Designing a minibinder against a Silvanigrellaceae carotenoid oxygenase

Target sequence: MKIAIFDFDGVIADSRLAIFEAFKVISIRKKMPLITSDEIFNLSIKQILSKYKIRWYQIPYYLNLSRKIIFLNRNLITLDQQIIKMFEFLNLENIKIIILSSNSDNLINEFIQKNLPEIKFTEVIGGVSLFGKTSKIKQLTKRHSKNKNNFIYIGDEVRDIIAARNAAIKSVAVLWGKESEYLLAQERPSYIAKSGCELAHILNKFALE

Starting binder: MRISRRFKLEALNFGAEYFIESAEDFRNTLRRYRRGEASDYELRRARRELRSALRYFKSMIKLAEQ

Backbone model:
């Protein structure tokens, strides 16, 4: 039984506009100029913290604030039809679907109820710590299958690829999310997908292995 | 500025999570590197993150002692 674990933001959902609203609020709170959307989505987390002069002990506060603002602006979050068709394919092939995200449980559950009502999800886990993905993936592998080769993680950031590797499962880096192909490729993901259609083909091959 | 006990504990936990994940990643990357299964870039990135996490963790321990 094959299991696909998906990040939410930048993989399933286009959350960029809602995330940008959170940075508007942060810029006001820090009394700093709003940086452009392109800067926000091309900068690493460390670079963003430096730009906003966010001290390390303030990080949990600003993460929580961001989640609240993103939830308030959840109407700006969209998904591509190719993603819906990909999930329909996974359900037909009996590939289990798990969502693992730092975004809030409430947002994710509301989003899938509204936009993916016919898709069966095996588990939906939100609110994961920024640095908690490796541990959560290990917990999921123990809970769902003894064979780690039955798992594949789909993410859009370098952190996702690293977490999958450290949990000893395969990964797909998607190119329509936050981080560039150049950065993602340097972490040597198992696969790279340029579109939802290509992702579906990769997951079909994964299911036959 | 006075920082609440709850806030100090949250910051301490966040720093600990960062350090633990970075140390595990560095150890795994170093093992792969010695086998020729990781690039020079991967090792430099893992080392850079561990150094950053250690610095942050030391700072938050100092804050918690206040």
């Amino acid at each position: 039984m094959k299991i696909a674990i998906f990040d939410f933001d930048g993989v399933i959902a286009d959350s960029r506009l809602a995330i940008f609203e959170a940075f508007k609020v942060i810029s006001i709170r820090k009394k700093m100029p709003l940086i452009t959307s392109d800067e926000i989505f091309n900068l690493s987390i460390k670079q963003i913290l430096s730009k906003y002069k966010i001290r390390w002990y303030q990080i949990p506060y600003y993460l929580n604030l961001s989640r609240k603002i993103i939830f308030l602006n959840r109407n700006l979050i969209t998904l591509d039809q190719q993603i819906i068709k990909m999930f329909e394919f996974l359900n037909l092939e009996n590939i289990k679907i798990i969502i693992l995200s730092s975004n809030s449980d409430n947002l994710i559950n509301e989003f899938i109820q509204k936009n993916l009502p016919e898709i069966k999800f095996t588990e939906v886990i939100g609110g994961v710590s920024l640095f908690g993905k490796t541990s959560k993936i290990k917990q999921l592998t123990k809970r769902h299958s003894k064979n780690k080769n039955n798992f594949i993680y789909i993410g859009d950031e370098v952190r996702d690829i690293i977490a999958a590797r450290n949990a000893a499962i395969k990964s797909v880096a998607v190119l329509w999310g936050k981080e560039s192909e150049y950065l993602l490729a340097q972490e040597r993901p198992s696969y790279i997908a340029k579109s939802g259609c290509e992702l579906a083909h990769i997951l079909n091959k994964f299911a036959l292995e | 500025m006075r920082i609440s006990r709850r806030f100090k504990l949250e910051a301490l936990n966040f720093g600990a999570e960062y350090f633990i994940e970075s140390a595990e990643d560095f150890r795994n990357t170093l093992r792969r590197y010695r086998r020729g299964e990781a690039s020079d870039y991967e090792l430099r990135r893992a080392r850079r993150e561990l150094r950053s996490a250690l610095r942050y963790f030391k700072s938050m321990i100092k804050l918690a002692e206040q």

Every structure and binding outcome described here was computed, and none was measured in an experiment.

1. The starting binder served as the first template, the best design so far, and received E24I/Y41R/M60F. Binder E24 had formed a salt bridge with target K138, Y41 had hydrogen-bonded to target Q186, and M60 had rested on target W56. The candidate ranked worse. R41 gained a salt bridge with target E187 and F60 reached target Y57, but I24 only grazed target N166. Losing the K138 charge pair may have outweighed the gains, although no substitution was tested alone.

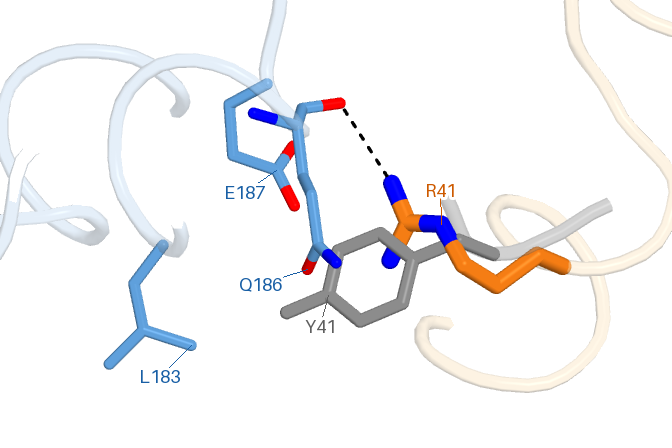
Y41R beside target L183, Q186 and E187, with the old side chain gray, the new one orange and target residues blue. In every panel, a dashed line is a polar contact in that particular model; the description keeps to bonds found in a majority of the models.

2. E24Q/R32M/E42D altered charged binder residues: E24 had paired with target K138, R32 had lain against the like-charged target R165, and E42 had bridged to target R165 and R188 while sitting near target E187. The modelled interface deteriorated sharply. The binder could not be placed reliably, so there were no new contacts from which to identify a cause.

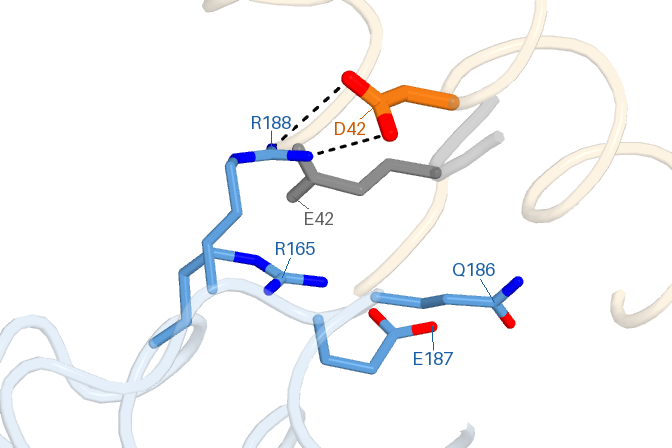
E42D with target R165, Q186, E187 and R188.

3. In D25E/Y41V, the original aspartate had touched target I162 and hydrogen-bonded to target N166, while the tyrosine had bonded to target Q186. This candidate was predicted to bind far worse, and its position on the target was uncertain. Glutamate's extra methylene may have spoiled a closely spaced hydrogen bond, but removing the tyrosine could also have been responsible.

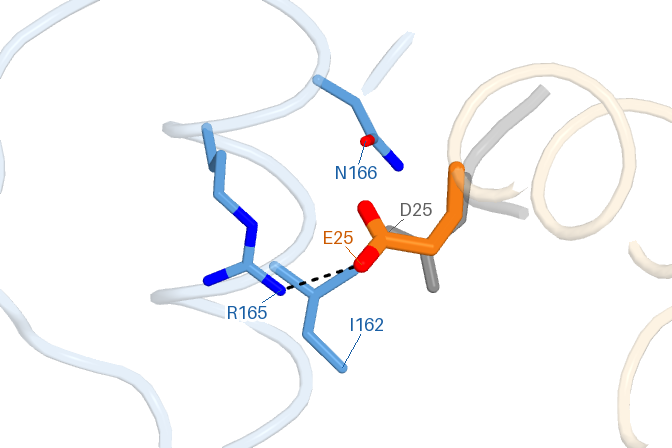
D25E near target I162, R165 and N166.

4. E42Q neutralized the binder glutamate that had formed salt bridges with target R165 and R188 close to the acidic target E187. The modelled interface improved, and this candidate became the template. Q42 lay against target E187 and hydrogen-bonded to its backbone. Elsewhere, binder M1 met target Q58 and Y61, and binder S52 bonded to target K46, while binder Y41 lost its hydrogen bond. Exchanging repulsion from E187 for a hydrogen bond was probably worth more than the salt bridges.

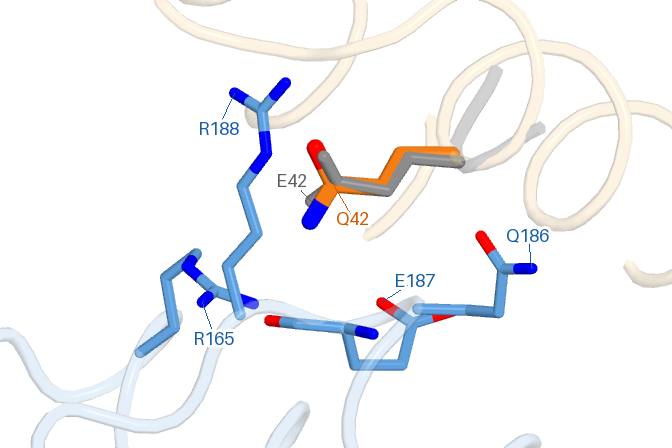
E42Q among target R165, Q186, E187 and R188.

5. S22R/S39T replaced binder S22, which had no stable target contact, and the loop residue S39, which had skimmed target Q186 and R188. The result was far inferior by the score. R22 hardly reached target I162, T39 rested on target R188, and binder M1 lost its contacts. A bulky cation at position 22 may have disturbed the fit, but the contacts did not explain so large a decline.

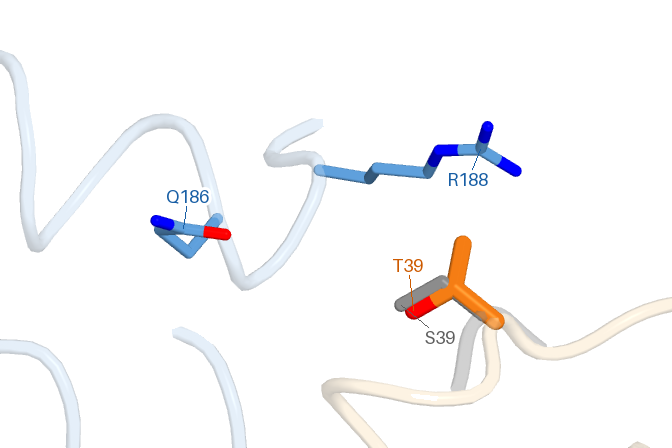
S39T next to target Q186 and R188.

6. Before I3V/Y18G/S22R, binder I3 had touched target Y57, Y18 had leaned on target F131, and S22 had lacked a regular partner. The combination was expected to reduce affinity. V3 kept the Y57 contact and R22 reached F131, but G18 made almost no contact. Arginine was perhaps a poor replacement for the aromatic ring removed one helical turn away.

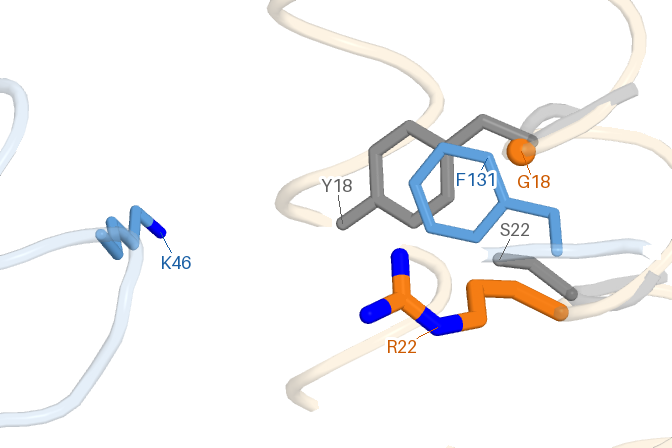
Y18G and S22R with target K46 and F131.

7. F14Y/Q42E added a hydroxyl to binder F14, which had nestled among target I59, P60, L130 and F131, and restored the charge at Q42, which had bonded to the target E187 backbone. The candidate ranked far worse. Y14 exchanged target P60 for S129, and E42 regained its salt bridge to target R188 along with its unfavorable proximity to E187. Reversing the gain of candidate 4 probably contributed, and a polar group in a hydrophobic patch may have added to the cost.

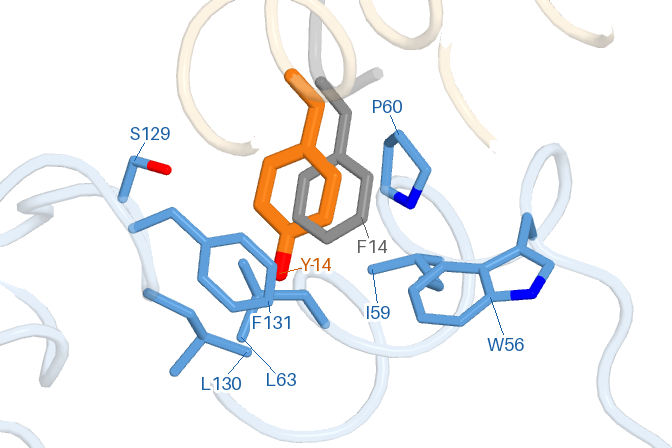
F14Y amid target W56, I59, P60, L63, S129, L130 and F131.

8. Y18G/R55S/S59E changed binder Y18, which had contacted target F131, binder R55, which had no lasting partner, and binder S59, which had touched target W56. The modelled interface deteriorated. E59 still met W56 and S55 remained free, while G18 scarcely reached F131. The missing ring, shared with candidate 6, was the likeliest cause.

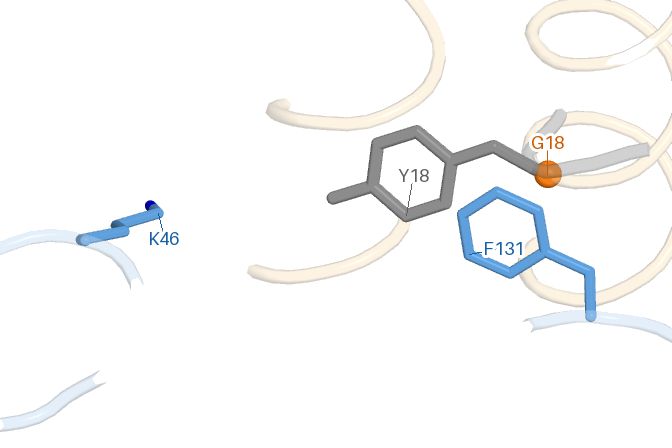
Y18G beside target K46 and F131.

9. Y18G alone removed the binder ring that had lain against target F131. Binding was predicted to be worse. Glycine barely met F131, and a new contact between binder E17 and that residue did not compensate. This candidate isolated the substitution's cost, which plausibly came from lost aromatic packing and glycine's tendency to destabilize helices.

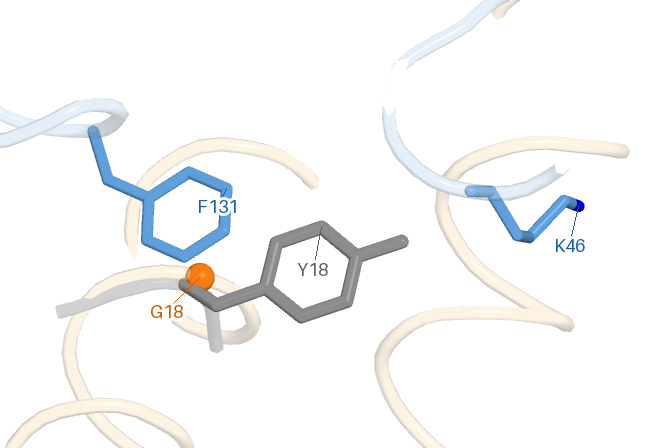
The single substitution Y18G with target K46 and F131.

10. S4P/Y18G paired the removal of that ring from target F131 with a proline at binder S4, a loop residue without a stable contact. The candidate was inferior by the score. P4 settled against target Y61, and binder F7 and A11 reached target P60, but G18 again only brushed F131. Extra packing near the binder's N-terminus apparently could not replace the tyrosine.

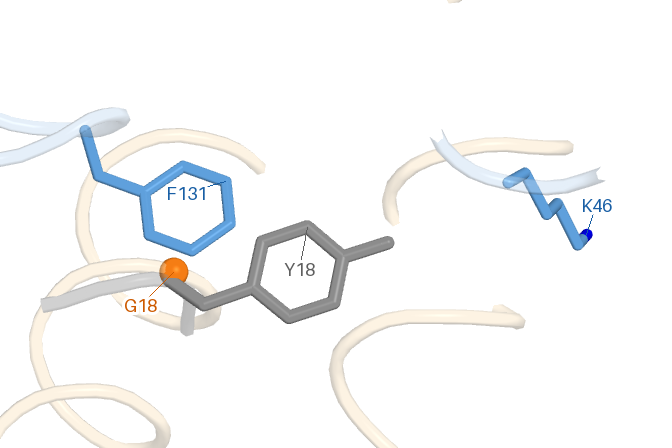
Y18G from S4P/Y18G, near target K46 and F131.

11. D25Y placed a large aromatic residue where the binder aspartate had touched target I162 and bonded to target N166. It was expected to reduce affinity greatly. Y25 kept the I162 contact but hydrogen-bonded to target E187 instead, and binder R45 lost its packing against I162. Together with candidate 3, this suggested that the site suited a short polar side chain directed at N166.

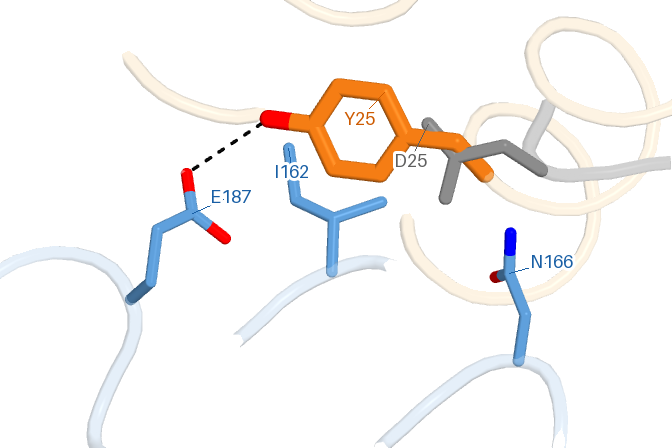
D25Y with target I162, N166 and E187.

12. S59E lengthened and charged the binder serine that had rested on target W56. The ranking was essentially unchanged, and the template was kept. E59 made only glancing contact with target R55 and W56, suggesting that this position contributed little.

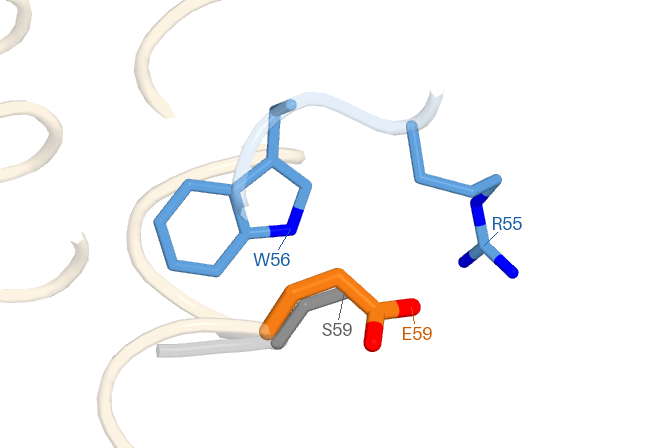
S59E alongside target R55 and W56.

13. F7M/E10D altered binder F7, then lying against target Y61, and binder E10, which had touched target P60. The candidate was predicted to bind better and became the template. D10 retained the P60 contact, whereas M7 only grazed target Y57 and Y61. A flexible methionine or a shorter acid may have fitted more easily, but the contacts offered no clear explanation and neither substitution was isolated.

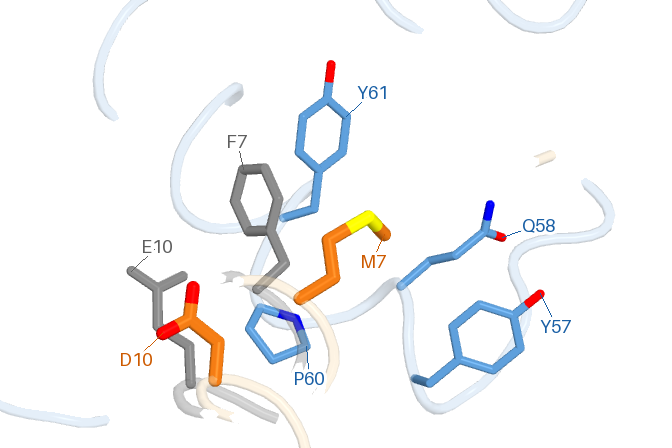
F7M and E10D with target Y57, Q58, P60 and Y61.

14. S39T on its own added a methyl group to the binder loop serine that had lightly touched target Q186 and R188. The candidate was about equal by the score and was not carried forward. T39 only skimmed R188, as might be expected at the edge of an interface. This pointed toward S22R, alone or in combination, as the liability in candidate 5, although the template had since changed.

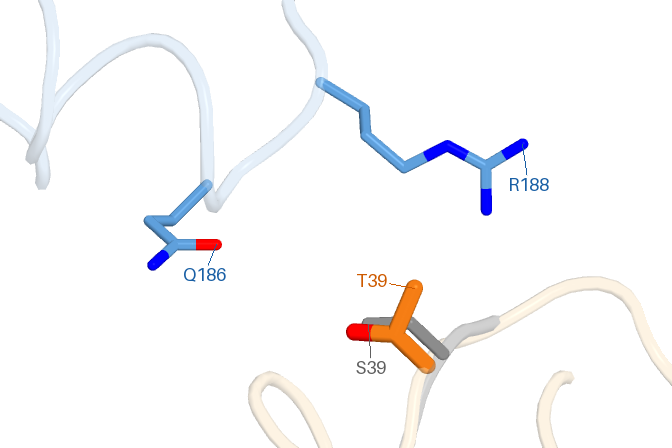
S39T near target Q186 and R188.

15. R6K/A16Y/L43F changed binder helix residues that had no consistent contact with the target. The candidate ranked better and became the template. None of the new side chains engaged the target steadily either, so direct contacts did not explain the gain. An effect on the binder's own helices was possible, but no single substitution could be credited.

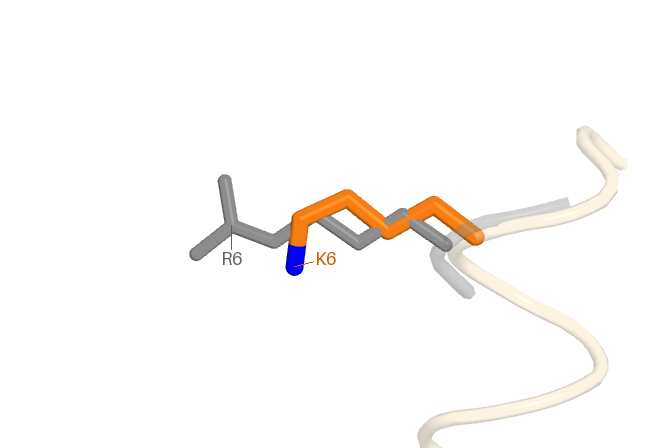
R6K on the binder, with no target residue close enough to be drawn.

Candidate 15 was the best design overall. It carried R6K/F7M/E10D/A16Y/E42Q/L43F, ranked far better than the starting binder and had a confidently predicted interface.

Final binder: MRISRKMKLDALNFGYEYFIESAEDFRNTLRRYRRGEASDYQFRRARRELRSALRYFKSMIKLAEQ

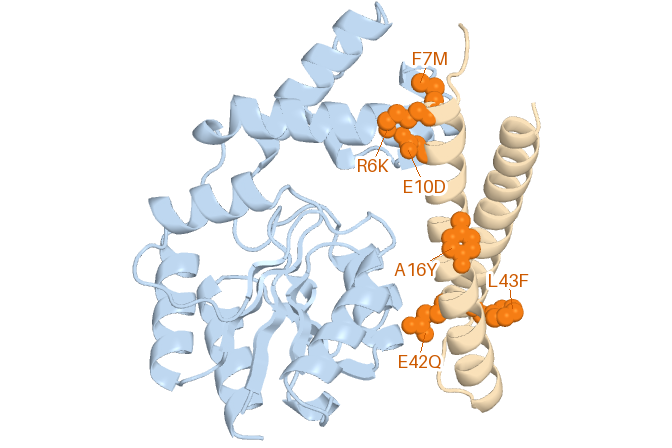
The whole final complex, with the target pale blue, the binder pale orange and side chains that differ from the start as orange spheres.

The predictions favored an aromatic center on the binder, with F14 among target I59, P60, L63, L130 and F131, and Y18 against F131. In the final model, nonpolar binder residues I3, M7, A11, M60 and L63 covered target Y57, binder Y56 engaged target W56, and binder D10 rested on target P60, although these contacts were not tested individually.

On the polar side, the predictions favored a short aspartate at binder position 25, bonded to target N166, and a neutral glutamine at position 42, bonded to the target E187 backbone. The best design also kept salt bridges from binder E24 and R45 to target K138 and E187, respectively, and binder Y41 against target Q186. The predictions disfavored glycine at binder position 18 and a bulky residue at 25. On the weaker evidence of combined substitutions, they also argued against an acid at 42, a hydroxyl on the ring at 14, arginine at 22 and loss of the negative charge at 24.